# Design review of a minibinder against a YhcH/YjgK/YiaL family protein

The starting design was an 83-residue minibinder that set two helices, two strands and nearby loops against its target, a YhcH/YjgK/YiaL family protein from Bacillota.

Target sequence: MYFGSIETLEQTKRQYPPAIAKALQYLKDNREQFLSMDAGVYPIEGQQIYAQVVNLETKKKEDTRPEVHRKYIDVQFSVEGNERIGFAADTGNNAVDEDLAAEKDIIFYKQAENEMELLMQPGQFAVFFPEDVHRPGCQNGGGASLRKVIVKVSTAVL

Starting binder sequence: GLDEAEKIIFMAVFELEEMSEEELEALIEELEEARREFREHHHHHHHHHHYHFYFGYLDEYAYEQQIDNLLRKAREELERRRQ

Computed backbone of the complex, before any changes:
Amino acid sequence: MYFGSIETLEQTKRQYPPAIAKALQYLKDNREQFLSMDAGVYPIEGQQIYAQVVNLETKKKEDTRPEVHRKYIDVQFSVEGNERIGFAADTGNNAVDEDLAAEKDIIFYKQAENEMELLMQPGQFAVFFPEDVHRPGCQNGGGASLRKVIVKVSTAVL
Amino acid sequence: GLDEAEKIIFMAVFELEEMSEEELEALIEELEEARREFREHHHHHHHHHHYHFYFGYLDEYAYEQQIDNLLRKAREELERRRQ
Repeated sequence: MYFGSIETLEQTKRQYPPAIAKALQYLKDNREQFLSMDAGVYPIEGQQIYAQVVNLETKKKEDTRPEVHRKYIDVQFSVEGNERIGFAADTGNNAVDEDLAAEKDIIFYKQAENEMELLMQPGQFAVFFPEDVHRPGCQNGGGASLRKVIVKVSTAVL
Repeated sequence: GLDEAEKIIFMAVFELEEMSEEELEALIEELEEARREFREHHHHHHHHHHYHFYFGYLDEYAYEQQIDNLLRKAREELERRRQ
């Protein structure tokens, strides 16, 4: 799992795998445009790397589920609003709530052991690999409206 | 159903310009059906759901907008080829 800011990307970029660095550069290059872009799916490199621009209402943590993806890496980027994202290493001890890996590349867990929280502010990103459990969309102190970008990076190009 | 249409929509985002005219016509029919099913389903439920899009999540507004954008692009591509 990586956590950082596009504001320091020029200093940190070389520490990321090339495909992740490409995704983060895309986020930096388009930061201003994301405020007015339509929500939807935007190709970056065919199906191997693509962005989802999303508007969400955050929920109470108890109304969310921790999740993993097996085929794609999540590069989650805060555009506007506030979000808490839960994180835990996936050590194989979490009970499965719903397995949609074949259909939608997602497995939901009932809960995640030793979960910590990332406080996402505009301009910050988090990178979740298949071994990283994350619980997106949690409320952070009031206003529920959130705009974010999720860049999906295929593990095949990592 | 909606799951199959979601897979077709996802593939079309990346491959629309490489589809044959027959594939584009089939895509348009699938997108029109997906839009109709989506509107009928959401009209009756008064909800603000995140719709499961293949390999991700879109809210109901974003899902419908993606369908509309793809319909427009597919129709424009057919028109371009037939000139």

In binder helix 1, Phe10, Met11, Val13 and Phe14 covered a patch formed by target Val41, Pro43, Gly46, Gln47 and Tyr50. Binder His52 and Phe55 made backbone hydrogen bonds to target Lys104 and Tyr50, respectively, while helix 3 lay along target Asp38, Ala39 and Val41.

All structures and binding changes described here were computational predictions, not experimental observations. Each candidate was built on, and compared with, the best design up to that point, called the parent sequence. All mutations were in the binder.

## 1. p.Val13Ala

Val13 in helix 1, which rested against target Val41 and Pro43, was shortened to alanine. Predicted binding was reduced, and the mutation was dropped. The candidate could not be placed reliably on the target, perhaps because a methyl group was too small to cover this hydrophobic patch.

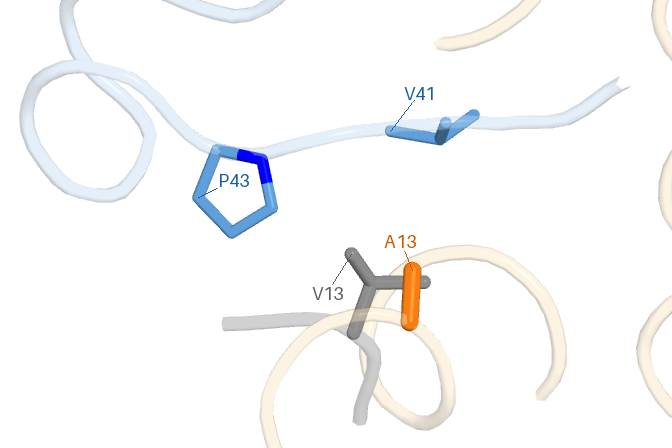
The p.Val13Ala site beside target Val41 and Pro43, with the old side chain gray, the new one orange and target residues blue. In every panel, a dashed line is a polar contact in that particular model; the discussion ignores those that don't recur across predictions.

## 2. p.Tyr57Phe

This mutation removed the hydroxyl from Tyr57, a strand 2 residue touching target Ile106. It was predicted to destabilize the complex and was not kept. No dependable binding geometry emerged. Since the ring remained, the hydroxyl probably mattered, although no hydrogen bond from it to the target had been identified.

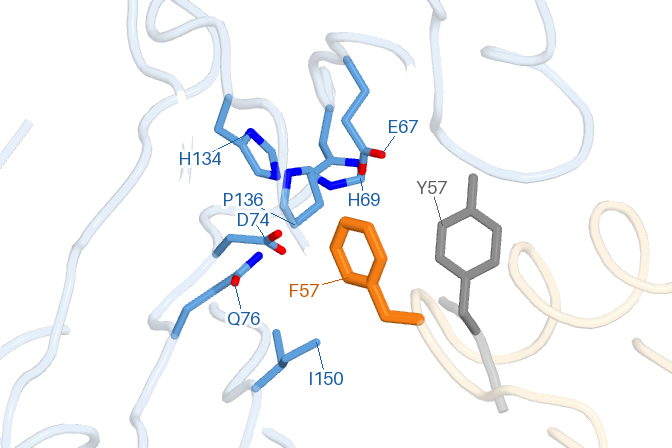
The p.Tyr57Phe site among target residues including Glu67, His69, Asp74 and His134.

## 3. p.Phe55Gly, p.Gly56Gln and p.Gln66Val

Besides its backbone bond to target Tyr50, loop residue Phe55 contacted target Tyr72 and Asp105. Gly56 in strand 2 grazed target Gln52 and Lys152, and Gln66 in helix 3 hydrogen-bonded to the backbone of target Val41. With all three replaced, predicted affinity decreased, so the parent sequence stood. The candidate's placement was uncertain, and no single mutation could be blamed.

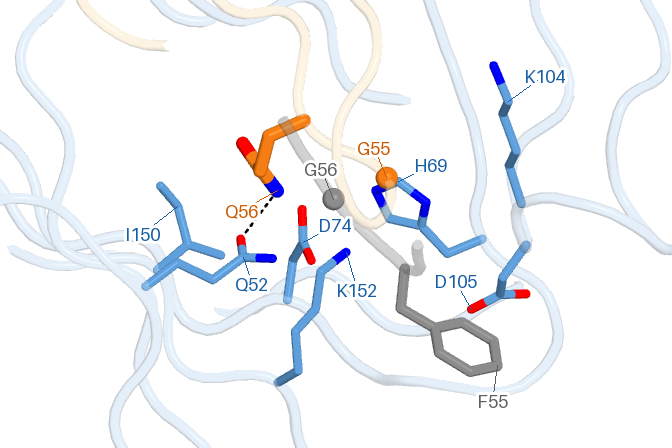
The p.Phe55Gly and p.Gly56Gln sites with target residues including Gln52, Asp105 and Lys152.

## 4. p.Phe53Leu

Leucine replaced Phe53, a strand 1 residue with no consistent target contact. The candidate was inferior by the score and was discarded. It had no trustworthy bound arrangement, and contacts did not explain the loss. The aromatic ring may have supported the binder's own fold.

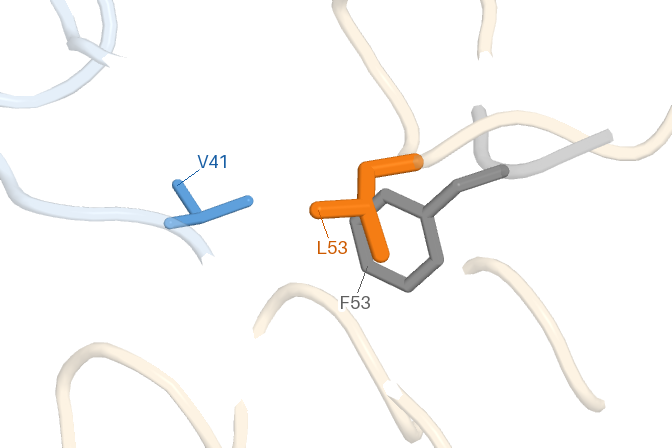
The p.Phe53Leu site near target Val41.

## 5. p.His52Tyr, p.Tyr54Ala and p.Phe55Gly

His52 in strand 1 lay against target Lys104 and bonded to it through the backbone. In the following loop, Tyr54 brushed target Tyr50 and Glu103, while Phe55 engaged target Tyr50, Tyr72 and Asp105. Together, the mutations were predicted to boost binding, and this candidate became the parent sequence.

The binder shifted. Its Tyr52 still lay against target Lys104, without the backbone bond, while Ala54 and Gly55 made only light contact. Binder Leu2, Phe14 and His48 gained contacts with target Lys104, Val41 and Asp63, respectively, while binder Phe10 left target Tyr50 and binder Val13 left target Pro43. A less bulky loop may have allowed better seating, but the mutations' contributions could not be separated.

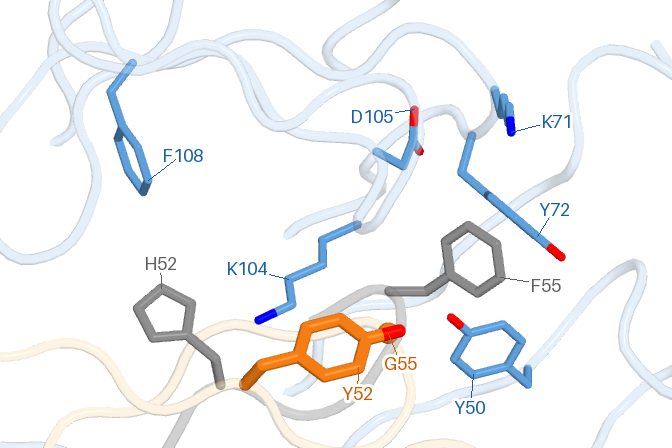
The p.Phe55Gly and p.His52Tyr sites with target residues including Tyr50, Tyr72, Lys104 and Asp105.

## 6. p.Arg75Lys

Arg75 in helix 3 had no lasting contact with the target, and lysine preserved its charge. Predicted affinity decreased sharply, and arginine was retained. Lys75 made no regular contact either, but the binder moved, separating its Phe14, His48 and Tyr57 from target Val41, Asp63 and Phe108, respectively. The effect was presumably indirect.

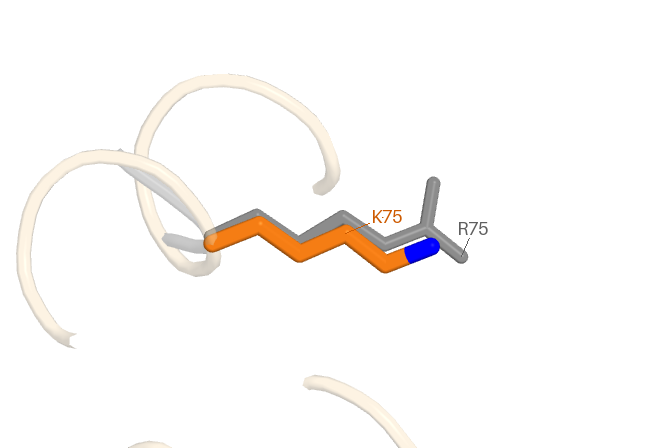
The p.Arg75Lys site, with the old binder overlaid on the new pose and no target residue near enough to draw.

## 7. p.Val13Asp, p.Glu15Leu and p.Asn69Ile

In helix 1, Val13 touched target Val41 and Glu15 had no regular target partner. Asn69 in helix 3 hydrogen-bonded to the backbone of target Ala39. The combination was predicted to diminish binding greatly and was rejected. No reliable complex was obtained. Placing a charge on a hydrophobic patch and removing a hydrogen-bonding amide were both plausible causes, though neither was tested alone.

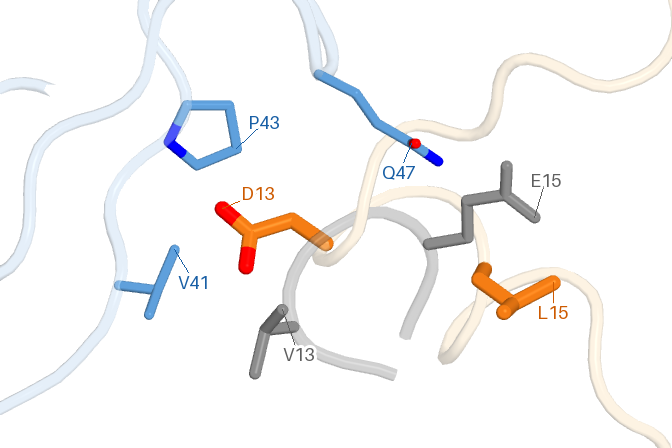
The p.Val13Asp and p.Glu15Leu sites, overlaid on the earlier design's pose, with target Val41, Pro43 and Gln47.

## 8. p.Gln66Leu

Gln66 now lay over target Ala39 and Gly40 and hydrogen-bonded to the backbone of target Val53. With leucine there, predicted binding was strongly reduced, so glutamine stayed. The binder's position became uncertain. Leucine offered similar bulk but no amide, suggesting that this site needed a polar tip.

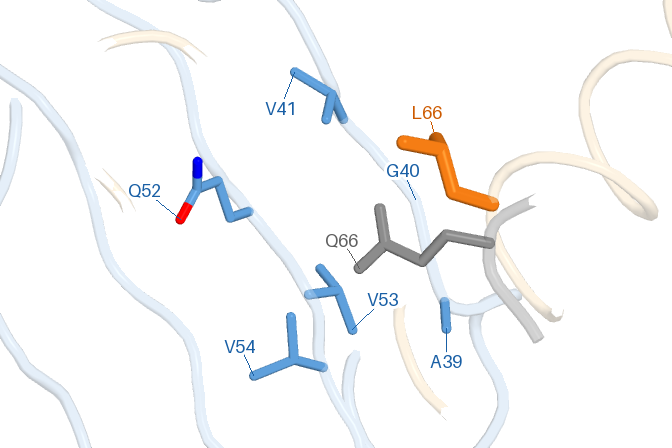
The p.Gln66Leu site with target residues including Ala39, Gly40, Gln52 and Val53.

## 9. p.Glu6Lys, p.Phe53Leu and p.Arg72Glu

Glu6 in helix 1 and Arg72 in helix 3 formed salt bridges with target Lys104 and Asp38, respectively, while Phe53 skimmed target Gln52. The candidate was far inferior by the score and went no further. It lacked a convincing bound position. The charge reversals probably turned attraction into repulsion, but the leucine, unfavorable earlier, could also have contributed.

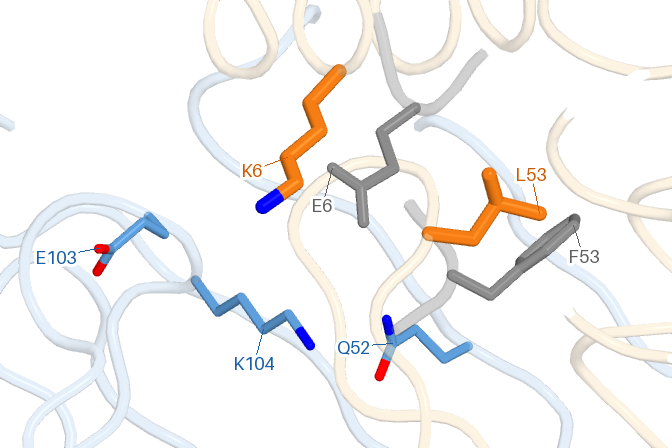
The p.Phe53Leu and p.Glu6Lys sites with target Gln52, Glu103 and Lys104.

## 10. p.Glu6Asp

Glu6, the salt-bridge partner of target Lys104, was shortened by one methylene. This was predicted to destabilize the complex markedly, and glutamate was kept. Asp6 only grazed the lysine, and binder Gln65 lost its contacts with target Ala39 and Asn55, although some packing appeared elsewhere. Negative charge apparently needed enough reach to be useful here.

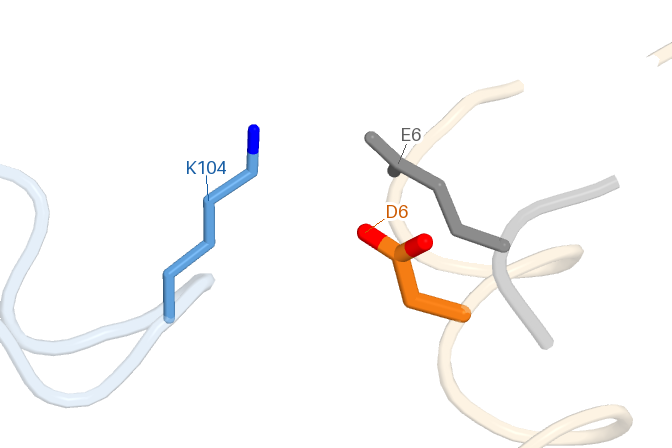
The p.Glu6Asp site beside target Lys104.

## 11. p.Tyr52Phe

Tyr52, which leaned on target Lys104, lost its hydroxyl. Predicted affinity decreased, leaving the parent sequence in place. Phe52 still touched the lysine, but binder Leu2 no longer did. The hydroxyl may have helped organize this corner of the interface.

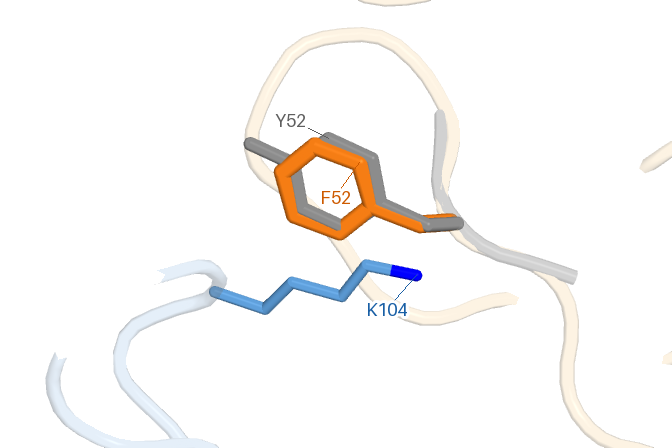
The p.Tyr52Phe site next to target Lys104.

## 12. p.Ile67Leu

Ile67 in helix 3, which had no persistent target contact, was exchanged for its isomer leucine. Predicted binding was improved, and the mutation was carried forward. Leu67 also stayed off the target, but binder Ala54 gained a backbone hydrogen bond to target Tyr50, and binder Gln66 a hydrogen bond to target Gln52. Leucine's greater helix propensity or different internal packing may have aligned these groups.

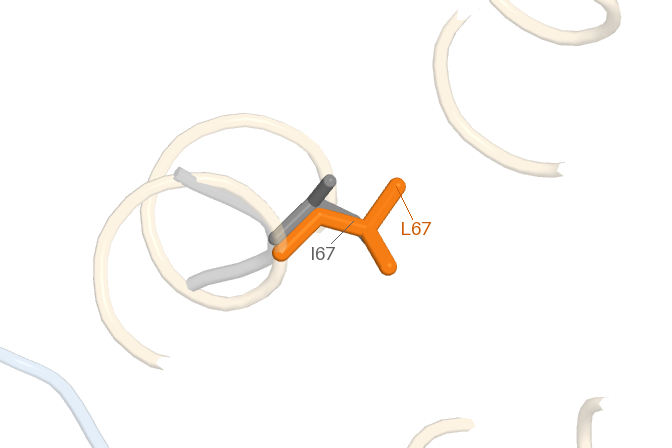
The p.Ile67Leu site, with no target residue close enough to show.

## 13. p.Gln66Val

Gln66 contacted target Ala39, Gly40 and Gln52, with hydrogen bonds to that glutamine and the target's Val53 backbone. Valine was predicted to diminish binding severely and was not adopted. Of those partners it kept only Gly40, and extra packing by binder Phe53 and Ala54 did not compensate. As with leucine, the missing amide was the likely cause.

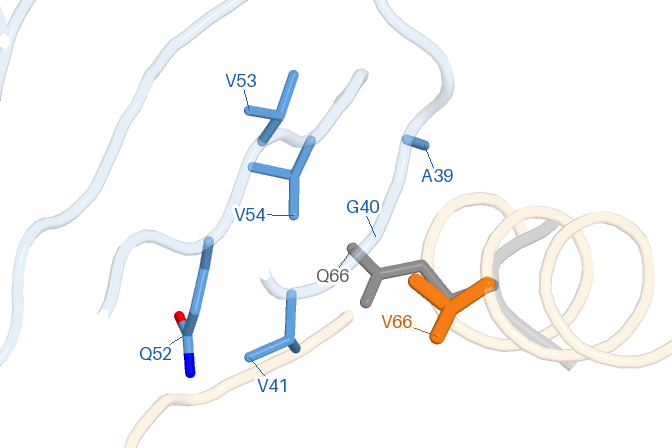
The p.Gln66Val site among target residues including Ala39, Gly40, Gln52 and Val53.

## 14. p.His50Glu, p.Ala54Thr and p.Arg72Met

Loop residue His50 lightly touched target Arg65 and Phe108, Ala54 made a backbone bond to target Tyr50, and Arg72 paired with target Asp38. Predicted affinity decreased steeply, and none of the mutations was retained.

The binder shifted, leaving Glu50 and Thr54 in marginal contact with target Lys59 and Glu67, respectively, and Met72 without a partner. Binder Phe14 also lost target Tyr50. The missing salt bridge or a crowded loop could have been responsible, but neither was isolated.

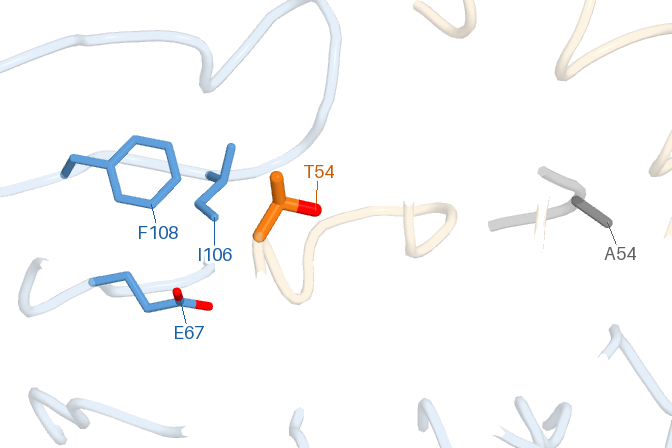
The p.Ala54Thr site with target Glu67, Ile106 and Phe108, the old binder overlaid on the new pose.

## 15. p.Phe14Val

Phe14 in helix 1 spanned target Val41, Pro43, Gly46, Gln47 and Tyr50. The valine candidate was much inferior by the score and was set aside. Val14 reached only Pro43 and Gln47 of that patch. Although binder Phe10 regained target Tyr50, this apparently could not replace the broad coverage of the lost ring.

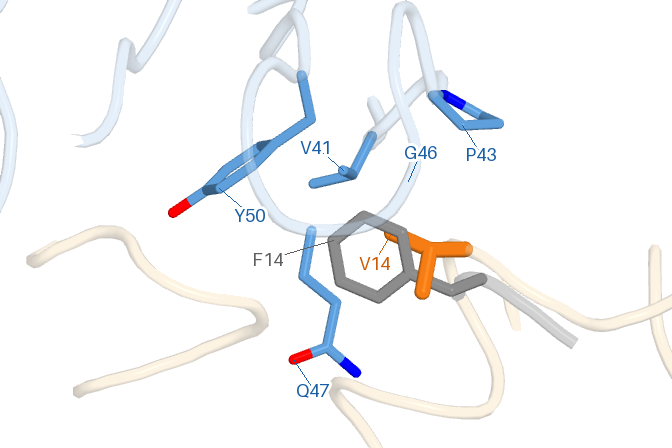
The p.Phe14Val site with target Val41, Pro43, Gly46, Gln47 and Tyr50.

## 16. p.Gly56Gln

Gly56 in strand 2 made only glancing contact with target Gln52. Glutamine was predicted to stabilize the complex and was kept. The new side chain settled against target Gln52 and Ile150, probably filling space that glycine had left open, and binder His50 gained a hydrogen bond to target Lys59. The same mutation had appeared in candidate 3, where its companions or the different parent sequence may have masked its value.

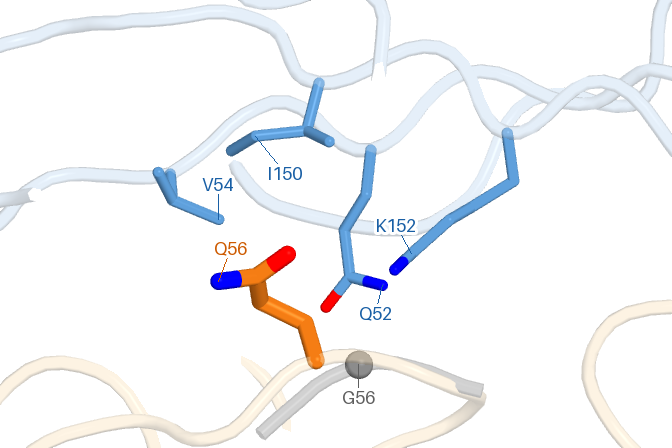
The p.Gly56Gln site with target Gln52, Val54, Ile150 and Lys152.

## The resulting design and the target's preferences

Candidate 16 was the best overall, with a confidently modelled interface and predicted binding far better than at the start. It carried p.His52Tyr, p.Tyr54Ala, p.Phe55Gly, p.Gly56Gln and p.Ile67Leu.

Final binder sequence: GLDEAEKIIFMAVFELEEMSEEELEALIEELEEARREFREHHHHHHHHHHYYFAGQYLDEYAYEQQLDNLLRKAREELERRRQ

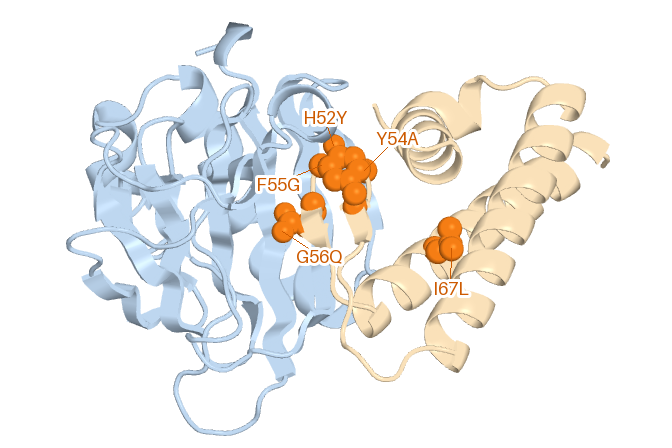
The whole final complex, with the target pale blue, the binder pale orange and side chains differing from the start as orange spheres.

In helix 1, the predictions favored hydrophobic cover, with Val13 on target Val41 and a broad aromatic Phe14 across target Val41, Pro43 and Tyr50. Target Lys104 was best served by the long acidic side chain of binder Glu6, alongside Leu2 and Tyr52. In helix 3, the preferred design placed the Gln66 amide at target Gln52, with Leu67 as apparent support. Binder Asn69 and Arg72 bonded to target Ala39 and Asp38, respectively, though they were mutated only in combinations.

In the central segment, the predictions favored Gln56 against target Gln52 and Ile150, and Tyr57 against target Phe108. Binder Phe53 and Ala54 supplied backbone hydrogen bonds to the target strand carrying Tyr50 and Gln52, while small residues at binder positions 54 and 55 were supported only as part of a group. The predictions argued against shrinking binder Glu6, Val13, Phe14 or Phe53, making Gln66 nonpolar, or removing the hydroxyl from Tyr52 or Tyr57. They also favored keeping Arg75, where even a conservative change outside the contact surface was costly.